Client: Which surface of phosphinothricin acetyltransferase does this nanobody cover?

The target, from Actinomycetes: MSTIVRDAVPADAPGVAAVFEPYVRDSVVTFETDPPSVAAWESRLAADLPFVVLTVDGVVKGYAYASPWRPKPAYRHTVETTVYLSADATGQGHGRTLMARLLKRCKENGYRQAVAVVVAAPDESSLRLHEALGYEEAGRLTKVGWKQGQWLDTLLLQREL

The starting binder: QVQLQESGGGLVQPGGSLRLSCAASGFPIINHRMNWVRQAPEKGLEWVSAIKGPEGNTYYKDSVKGRFTVSRDNAKNTLYLQMNSLKPEDAAQYYCAKFTYIGRDLFAYRGQGTQVTVSS

Predicted structure:
């Protein structure tokens, strides 16, 4: 069994889409309601911002990436960070490994702050992961999401890079 | 003003070679991920290769690894794709591309492309 964390390439788009789609359809942990197309993922993967994947025996089982935090130019040194794992790859430390590599890439590229937006849910595994990586709660937005017939809060988590 | 201009396409036989060029202006290519993408008739856009950062790390679609080499000349601000052992499935319009966020929107910059035709 070979587990590899590496920089992602656009050819990883089908695997990334496969990891994300169940969360879109079957959970509230993303506010996305229609999964992005493989082509949309390819475009994101071709961009300059850090994007990493975890593979097990050549199959993408997780990913993490940075995106712009906000549009105004003064925000250019801050990224939003995102991580997902296939359900069968959770609970094995892979999220920490992926995020550590992503944060290293973000620091190498000159970013200064990372923000994660995490849906407040009874399963706190994402919160605990981010706390273990040095993120601290910067705020809570109440009832800003609506999915599966319920109002949902988001937690804003932040760390310095 | 970001501008990209591809050249170097042509007709080759299977097993042949071509070298594509992409002249870039409006930004220094050394600081960005520069991509080669291609589009065959009635097919979608397909990512082929990239070169990234001052260190020049390179990336390839599996089907072209060992046959294609991406490189650049930072002083001329020019990206290259050396294509060896060409196969009929490599025939396409080839573009160099830069994918850039403006705010939160992702934009693709590419030129008019250059045609690669592979036939016996």
């Amino acid at each position: 069994m070979s587990t590899i964390v590496r920089d992602a390439v656009p050819a990883d788009a089908p695997g990334v889409a496969a990891v994300f789609e169940p969360y879109v359809r079957d959970s509230v942990v993303t506010f996305e309601t229609d999964p992005p197309s493989v082509a949309a993922w390819e475009s994101r993967l071709a961009a300059d911002l850090p994007f990493v994947v975890l593979t097990v025996d050549g199959v993408v089982k997780g990913y993490a990436y940075a995106s712009p935090w906000r549009p105004k130019p003064a925000y250019r040194h801050t990224v939003e960070t995102t991580v997902y794992l296939s359900a069968d790859a959770t609970g094995q430390g892979h999220g920490r490994t992926l995020m550590a590599r992503l944060l290293k890439r973000c620091k190498e590229n000159g970013y200064r702050q990372a923000v994660a937006v995490v849906v407040a849910a009874p399963d706190e595994s994402s919160l605990r992961l981010h706390e273990a990586l040095g993120y601290e709660e910067a705020g809570r937005l109440t009832k800003v999401g609506w999915k599966q017939g319920q109002w949902l809060d988001t937690l804003l988590l932040q760390r310095e890079l | 003003q970001v501008q990209l201009q591809e050249s170097g396409g042509g007709l080759v036989q299977p097993g042949g070679s071509l070298r594509l060029s992409c002249a870039a202006s409006g930004f220094p290519i050394i600081n960005h991920r520069m991509n080669w993408v291609r589009q065959a008739p009635e097919k979608g856009l397909e990512w082929v290769s990239a070169i990234k950062g001052p260190e020049g790390n390179t990336y390839y679609k599996d089907s072209v690894k060992g046959r294609f080499t991406v490189s650049r000349d930072n002083a001329k601000n020019t990206l290259y794709l050396q294509m060896n052992s060409l196969k009929p499935e490599d025939a396409a319009q080839y573009y160099c591309a830069k994918f850039t966020y403006i705010g939160r929107d992702l934009f693709a910059y590419r030129g008019q492309g250059t045609q690669v035709t592979v036939s016996s």

Consultant: It covers the target's helix around Ser43 to Ala46, the following loop through Leu49, a patch from Asp7 to Pro10, and the stretch from Pro68 to Pro71. Nanobody numbering here is sequential. All structures and binding outcomes are computed, not measured.

Client: The binder's CDR3 residue Leu106 rests against target Ser43 and Arg44. How does Leu106Asn compare in affinity with the starting design?

Consultant: It is predicted to fall short, so the start remains the running best. No reliable pose emerges, but polar asparagine may replace leucine's greasy packing poorly.

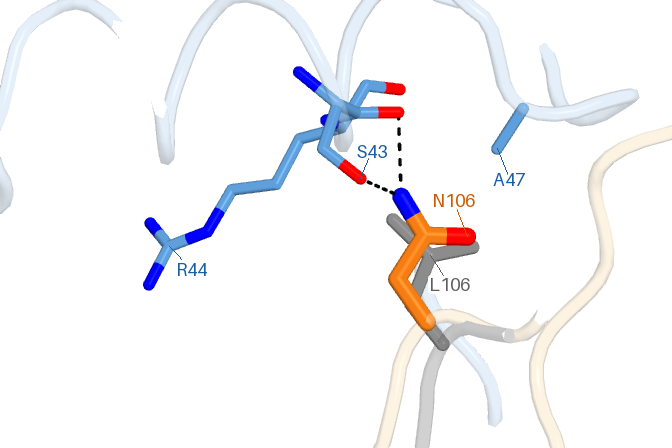
Leu106Asn, with the old side chain gray, the new one orange, and target Ser43, Arg44 and Ala47 blue. Here and below, any dashes link polar atoms that lie close in one sampled model; the text follows the consensus of the predictions, so the two can differ.

Client: Phe99, in CDR3, lies against target Ser43, Ala46 and Ala47. Imagine the running best with only Phe99Leu changed. How would affinity compare?

Consultant: Predicted affinity is lower, and the placement is uncertain. Leucine probably covers these small residues less well than a flat ring.

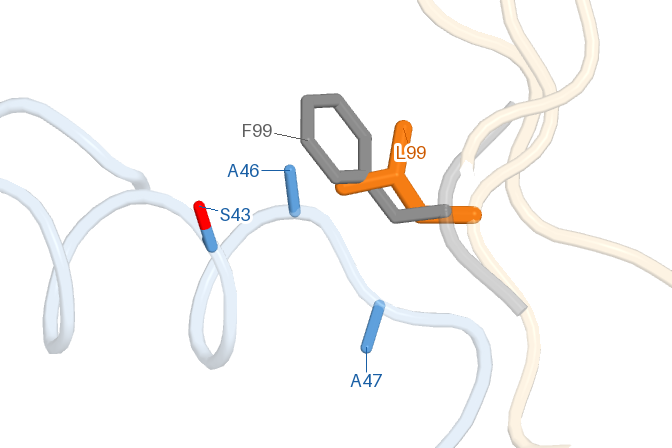
Phe99Leu beside target Ser43, Ala46 and Ala47.

Client: Is Phe99Arg, replacing that same ring, a poorer binder than the running best?

Consultant: Yes, it is predicted to be poorer. Its contacts are unresolved, though burying a charge against alanines is likely costly.

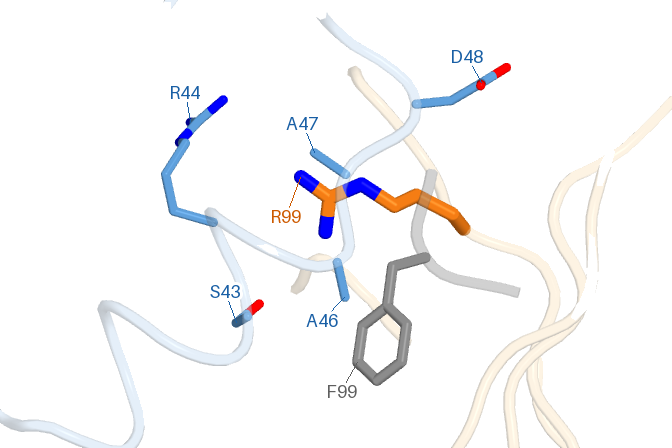
Phe99Arg with target Ser43, Arg44 and Ala46 to Asp48.

Client: CDR3's Arg104 hydrogen-bonds to the target backbone at Pro68 and Trp69, touches Arg70 and Pro71, and forms a salt bridge with Glu80. Does Arg104Asp retain less affinity than the running best?

Consultant: Yes, it is expected to retain less, with no dependable pose. Aspartate may be repelled by target Glu80 and suit the proline surface poorly.

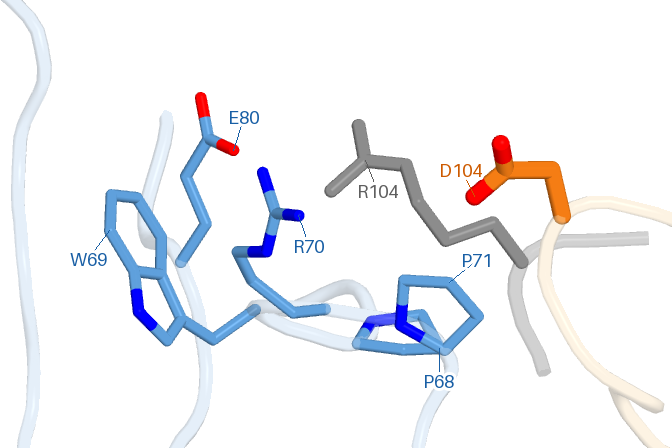
Arg104Asp with target Pro68 to Pro71 and Glu80.

Client: CDR1's Arg33 touches target Ala46, hydrogen-bonds to Ala47's backbone, and bonds through its own backbone to Asp48. In CDR3, Phe99 covers the helix end and Tyr101 meets target Ala47, Leu49 and Pro68. Does Arg33Lys + Phe99Tyr + Tyr101Lys improve on the running best?

Consultant: No, predicted binding declines. With three simultaneous substitutions and no trustworthy pose, none can be singled out.

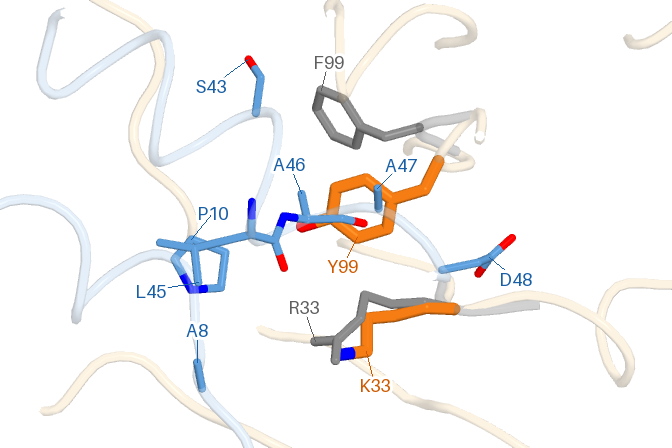
Arg33Lys + Phe99Tyr overlaid on the earlier pose, near target Pro10, Ser43 and Leu45 to Asp48.

Client: CDR1's Asn35 hydrogen-bonds to target Ala46's backbone, while binder Arg33 and Arg104 hold the contacts just described. How does Arg33Gln + Asn35Ile + Arg104Thr compare with the running best?

Consultant: The predictions match closely, so it is not kept. Gln33 bonds to the target backbone from Leu45 to Ala47 and keeps the Asp48 bond. Ile35 touches target Ala46, and Thr104 meets Pro68, Arg70 and Pro71. Binder Trp47 gains target Ala11, while binder Phe99 loses Ala47. Gains and losses may cancel.

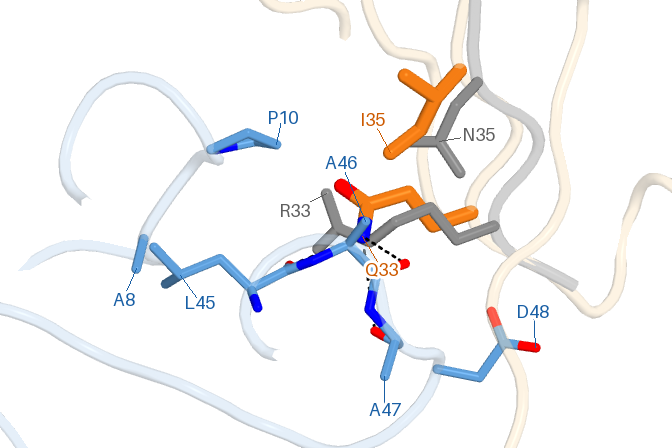
Arg33Gln + Asn35Ile with target Ala8, Pro10 and Leu45 to Asp48.

Client: Imagine only Arg104Val, replacing the arginine that reaches target Glu80 and Pro68 to Pro71. How would affinity compare?

Consultant: Predicted affinity is higher, making this the running best. Valine keeps the packing against target Arg70 and Pro71 without the hydrogen bonds or salt bridge. Those bonds may not repay the cost of immobilizing arginine and stripping away its water.

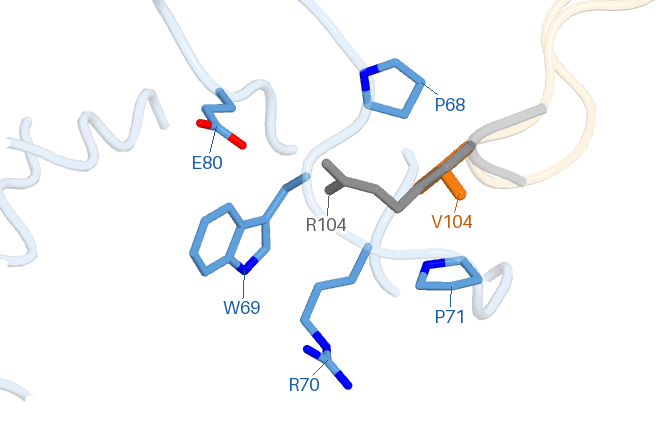
Arg104Val with target Pro68 to Pro71 and Glu80.

Client: Binder Tyr101 sits against target Ala47, Leu49 and Pro68. Is Tyr101Arg poorer than the running best?

Consultant: Yes, far poorer in the predictions, with no settled pose. This nonpolar patch probably prefers a ring to a charge.

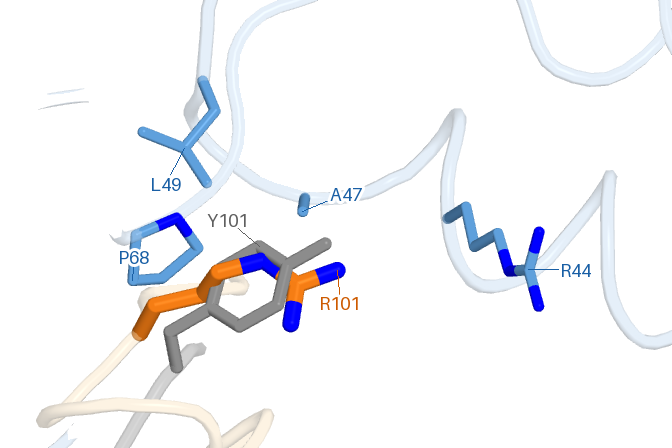
Tyr101Arg among target Arg44, Ala47, Leu49 and Pro68.

Client: CDR3's Thr100 has no lasting target contact. Does Thr100Ala retain less affinity than the running best?

Consultant: No, computed affinity is about the same, and threonine stays. Alanine makes no lasting contact either, which may explain the tie.

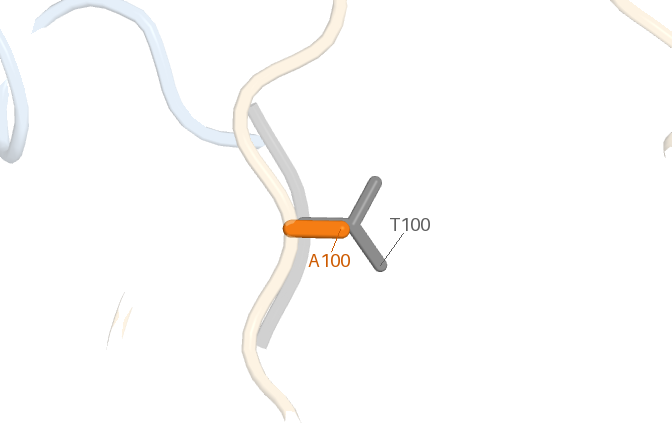
Thr100Ala, with no target residue close enough to draw.

Client: Binder Asn35 bonds to target Ala46, Tyr101 covers the nonpolar patch, and CDR3's Gly103 grazes target Pro68 and Pro71. Does Asn35Asp + Tyr101Leu + Gly103Lys improve on the running best?

Consultant: No, predicted binding declines sharply, leaving the new contacts unclear. A buried charge, the lost ring or reduced loop flexibility could each contribute.

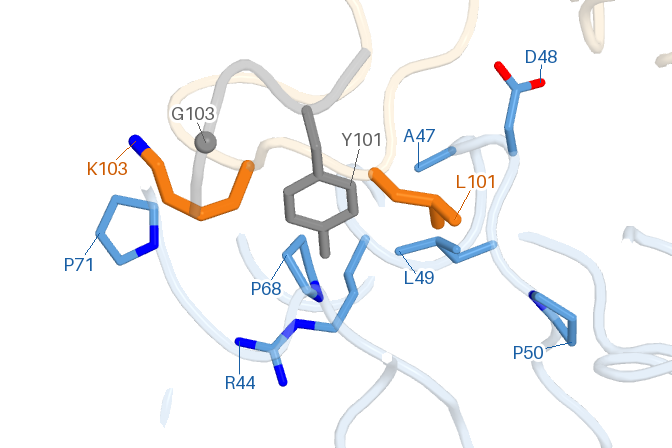
Tyr101Leu + Gly103Lys overlaid on the earlier pose, near target Ala47 to Pro50, Pro68 and Pro71.

Client: How does Phe99Ser, removing the ring over target Ser43, Ala46 and Ala47, compare with the running best?

Consultant: It is predicted to fall far short and cannot be placed reliably. Serine is probably too small and polar to cover that surface.

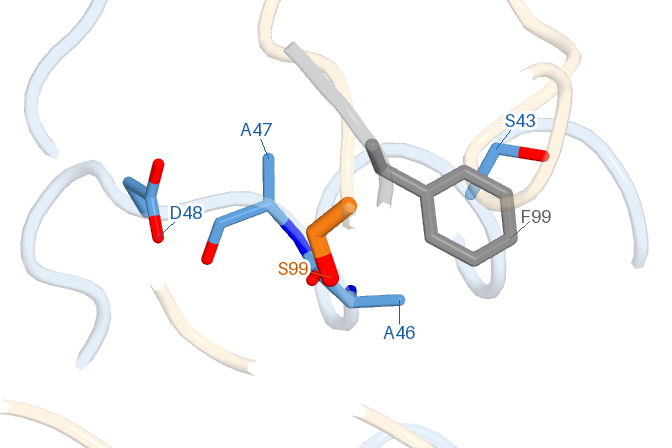
Phe99Ser overlaid on the earlier pose, near target Ser43 and Ala46 to Asp48.

Client: Imagine only Phe99Tyr at that same contact. How would affinity compare with the running best?

Consultant: Modelled affinity is higher, so it joins Arg104Val in the running best. Tyrosine touches the same three target residues, supporting a preference for an aromatic ring. The contacts do not explain the hydroxyl's advantage.

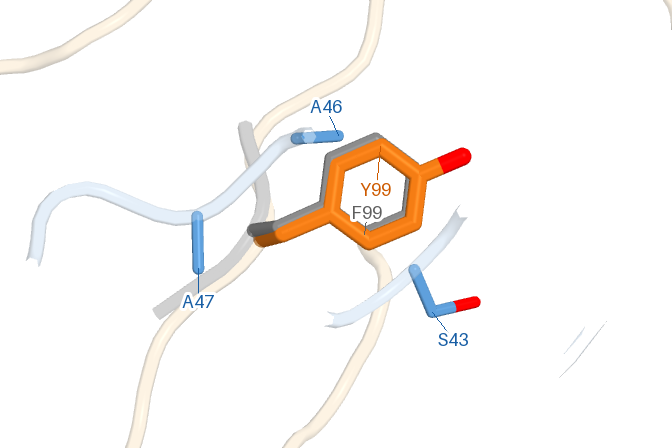
Phe99Tyr beside target Ser43, Ala46 and Ala47.

Client: Binder Thr100 still lacks a steady target contact. Is Thr100Ala poorer than this running best?

Consultant: Yes, it is predicted to be far poorer, with no convincing pose. It was neutral beside Phe99, so loop shape may depend on both neighbors, but contacts offer no explanation.

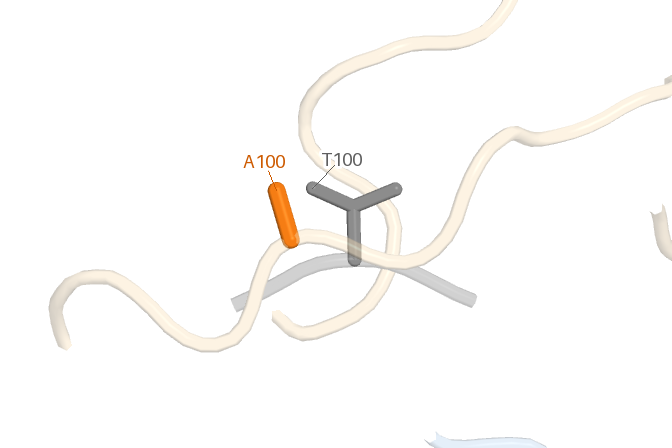
Thr100Ala, with no target residue near enough to show.

Client: CDR1's His32 hydrogen-bonds to target Asp48. Binder Arg33 touches Ala46 and bonds through its backbone to Asp48, while Thr100 has no steady partner. Does His32Glu + Arg33Met + Thr100Ala retain less affinity than the running best?

Consultant: No, it is predicted to hold more, and all three carry forward. Glu32 has no stable contact, Met33 lies against target Pro10 and Ala46, and Ala100 brushes Asp48. In the framework, Trp47 gains packing and a backbone hydrogen bond with target Glu42, which also forms a salt bridge with binder Lys61. Binder Asn35, Trp47 and Lys52 lose their respective links to target Ala46, Val9 and Asp7. The binder may settle differently, but no single substitution can take the credit.

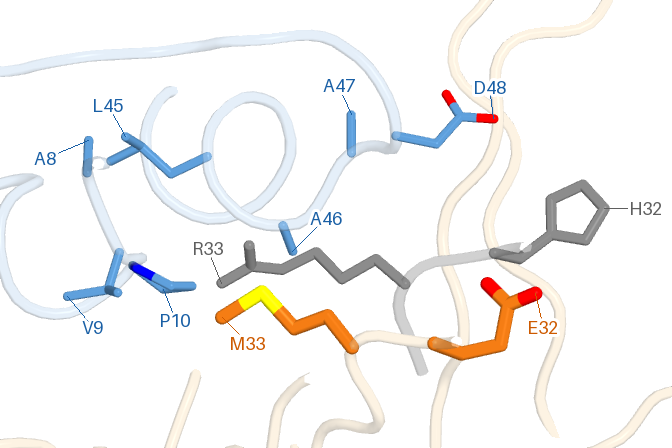
Arg33Met + His32Glu with target Ala8 to Pro10 and Leu45 to Asp48.

Client: Binder Met33 touches target Pro10 and Ala46, Tyr99 meets Ser43 and Ala46, and Val104 meets Arg70 and Pro71. Does Met33Leu + Tyr99Arg + Val104Ile improve on the running best?

Consultant: No, predicted binding declines steeply, and the pose is uncertain. Arg99 is a plausible cause, given its earlier result alone, though the other substitutions may contribute.

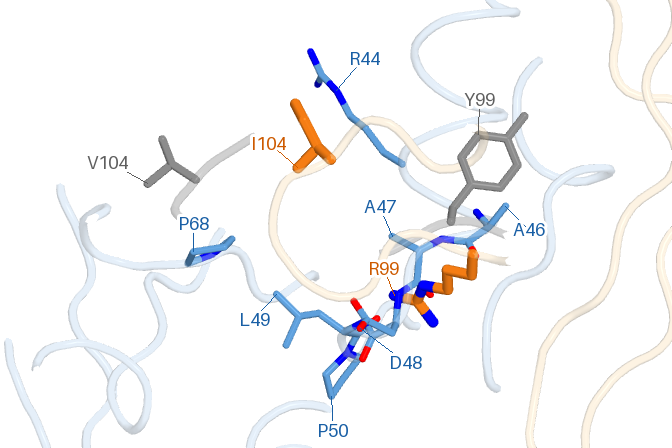
Tyr99Arg + Val104Ile overlaid on the earlier pose, near target Arg44, Ala46 to Pro50 and Pro68.

Client: Which design is best overall?

Consultant: It carries His32Glu + Arg33Met + Phe99Tyr + Thr100Ala + Arg104Val and is predicted to bind far better than the start, with a confidently modelled interface.

Its sequence: QVQLQESGGGLVQPGGSLRLSCAASGFPIINEMMNWVRQAPEKGLEWVSAIKGPEGNTYYKDSVKGRFTVSRDNAKNTLYLQMNSLKPEDAAQYYCAKYAYIGVDLFAYRGQGTQVTVSS

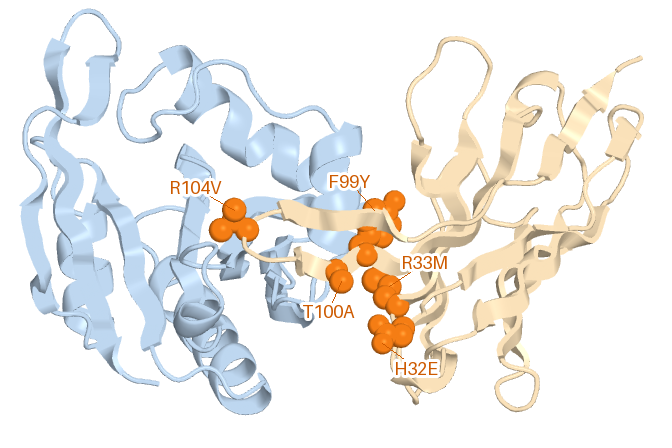
The final complex, with the target pale blue, the binder pale orange, and side chains that differ from the start as orange spheres.

Client: What does this target want from a binder?

Consultant: The predictions favor mostly nonpolar packing from CDR3. That means an aromatic at 99, preferably tyrosine, over target Ser43 and Ala46, and tyrosine at 101 against Ala47, Leu49 and Pro68. Compact valine suits 104 against target Arg70 and Pro71, and leucine suits 106 against Ser43, Arg44 and Ala47.

Around that core, binder Met33, favored only as part of a combination, covers target Pro10 and Ala46. Binder Trp47 meets target Pro10, Ala11 and Glu42, Tyr59 meets Val9, and Lys61 pairs with Glu42.

The predictions argue against losing the ring at 99, or placing arginine at 101, aspartate at 104 or asparagine at 106. Alanine at 100 needs judging together with the substitutions around it.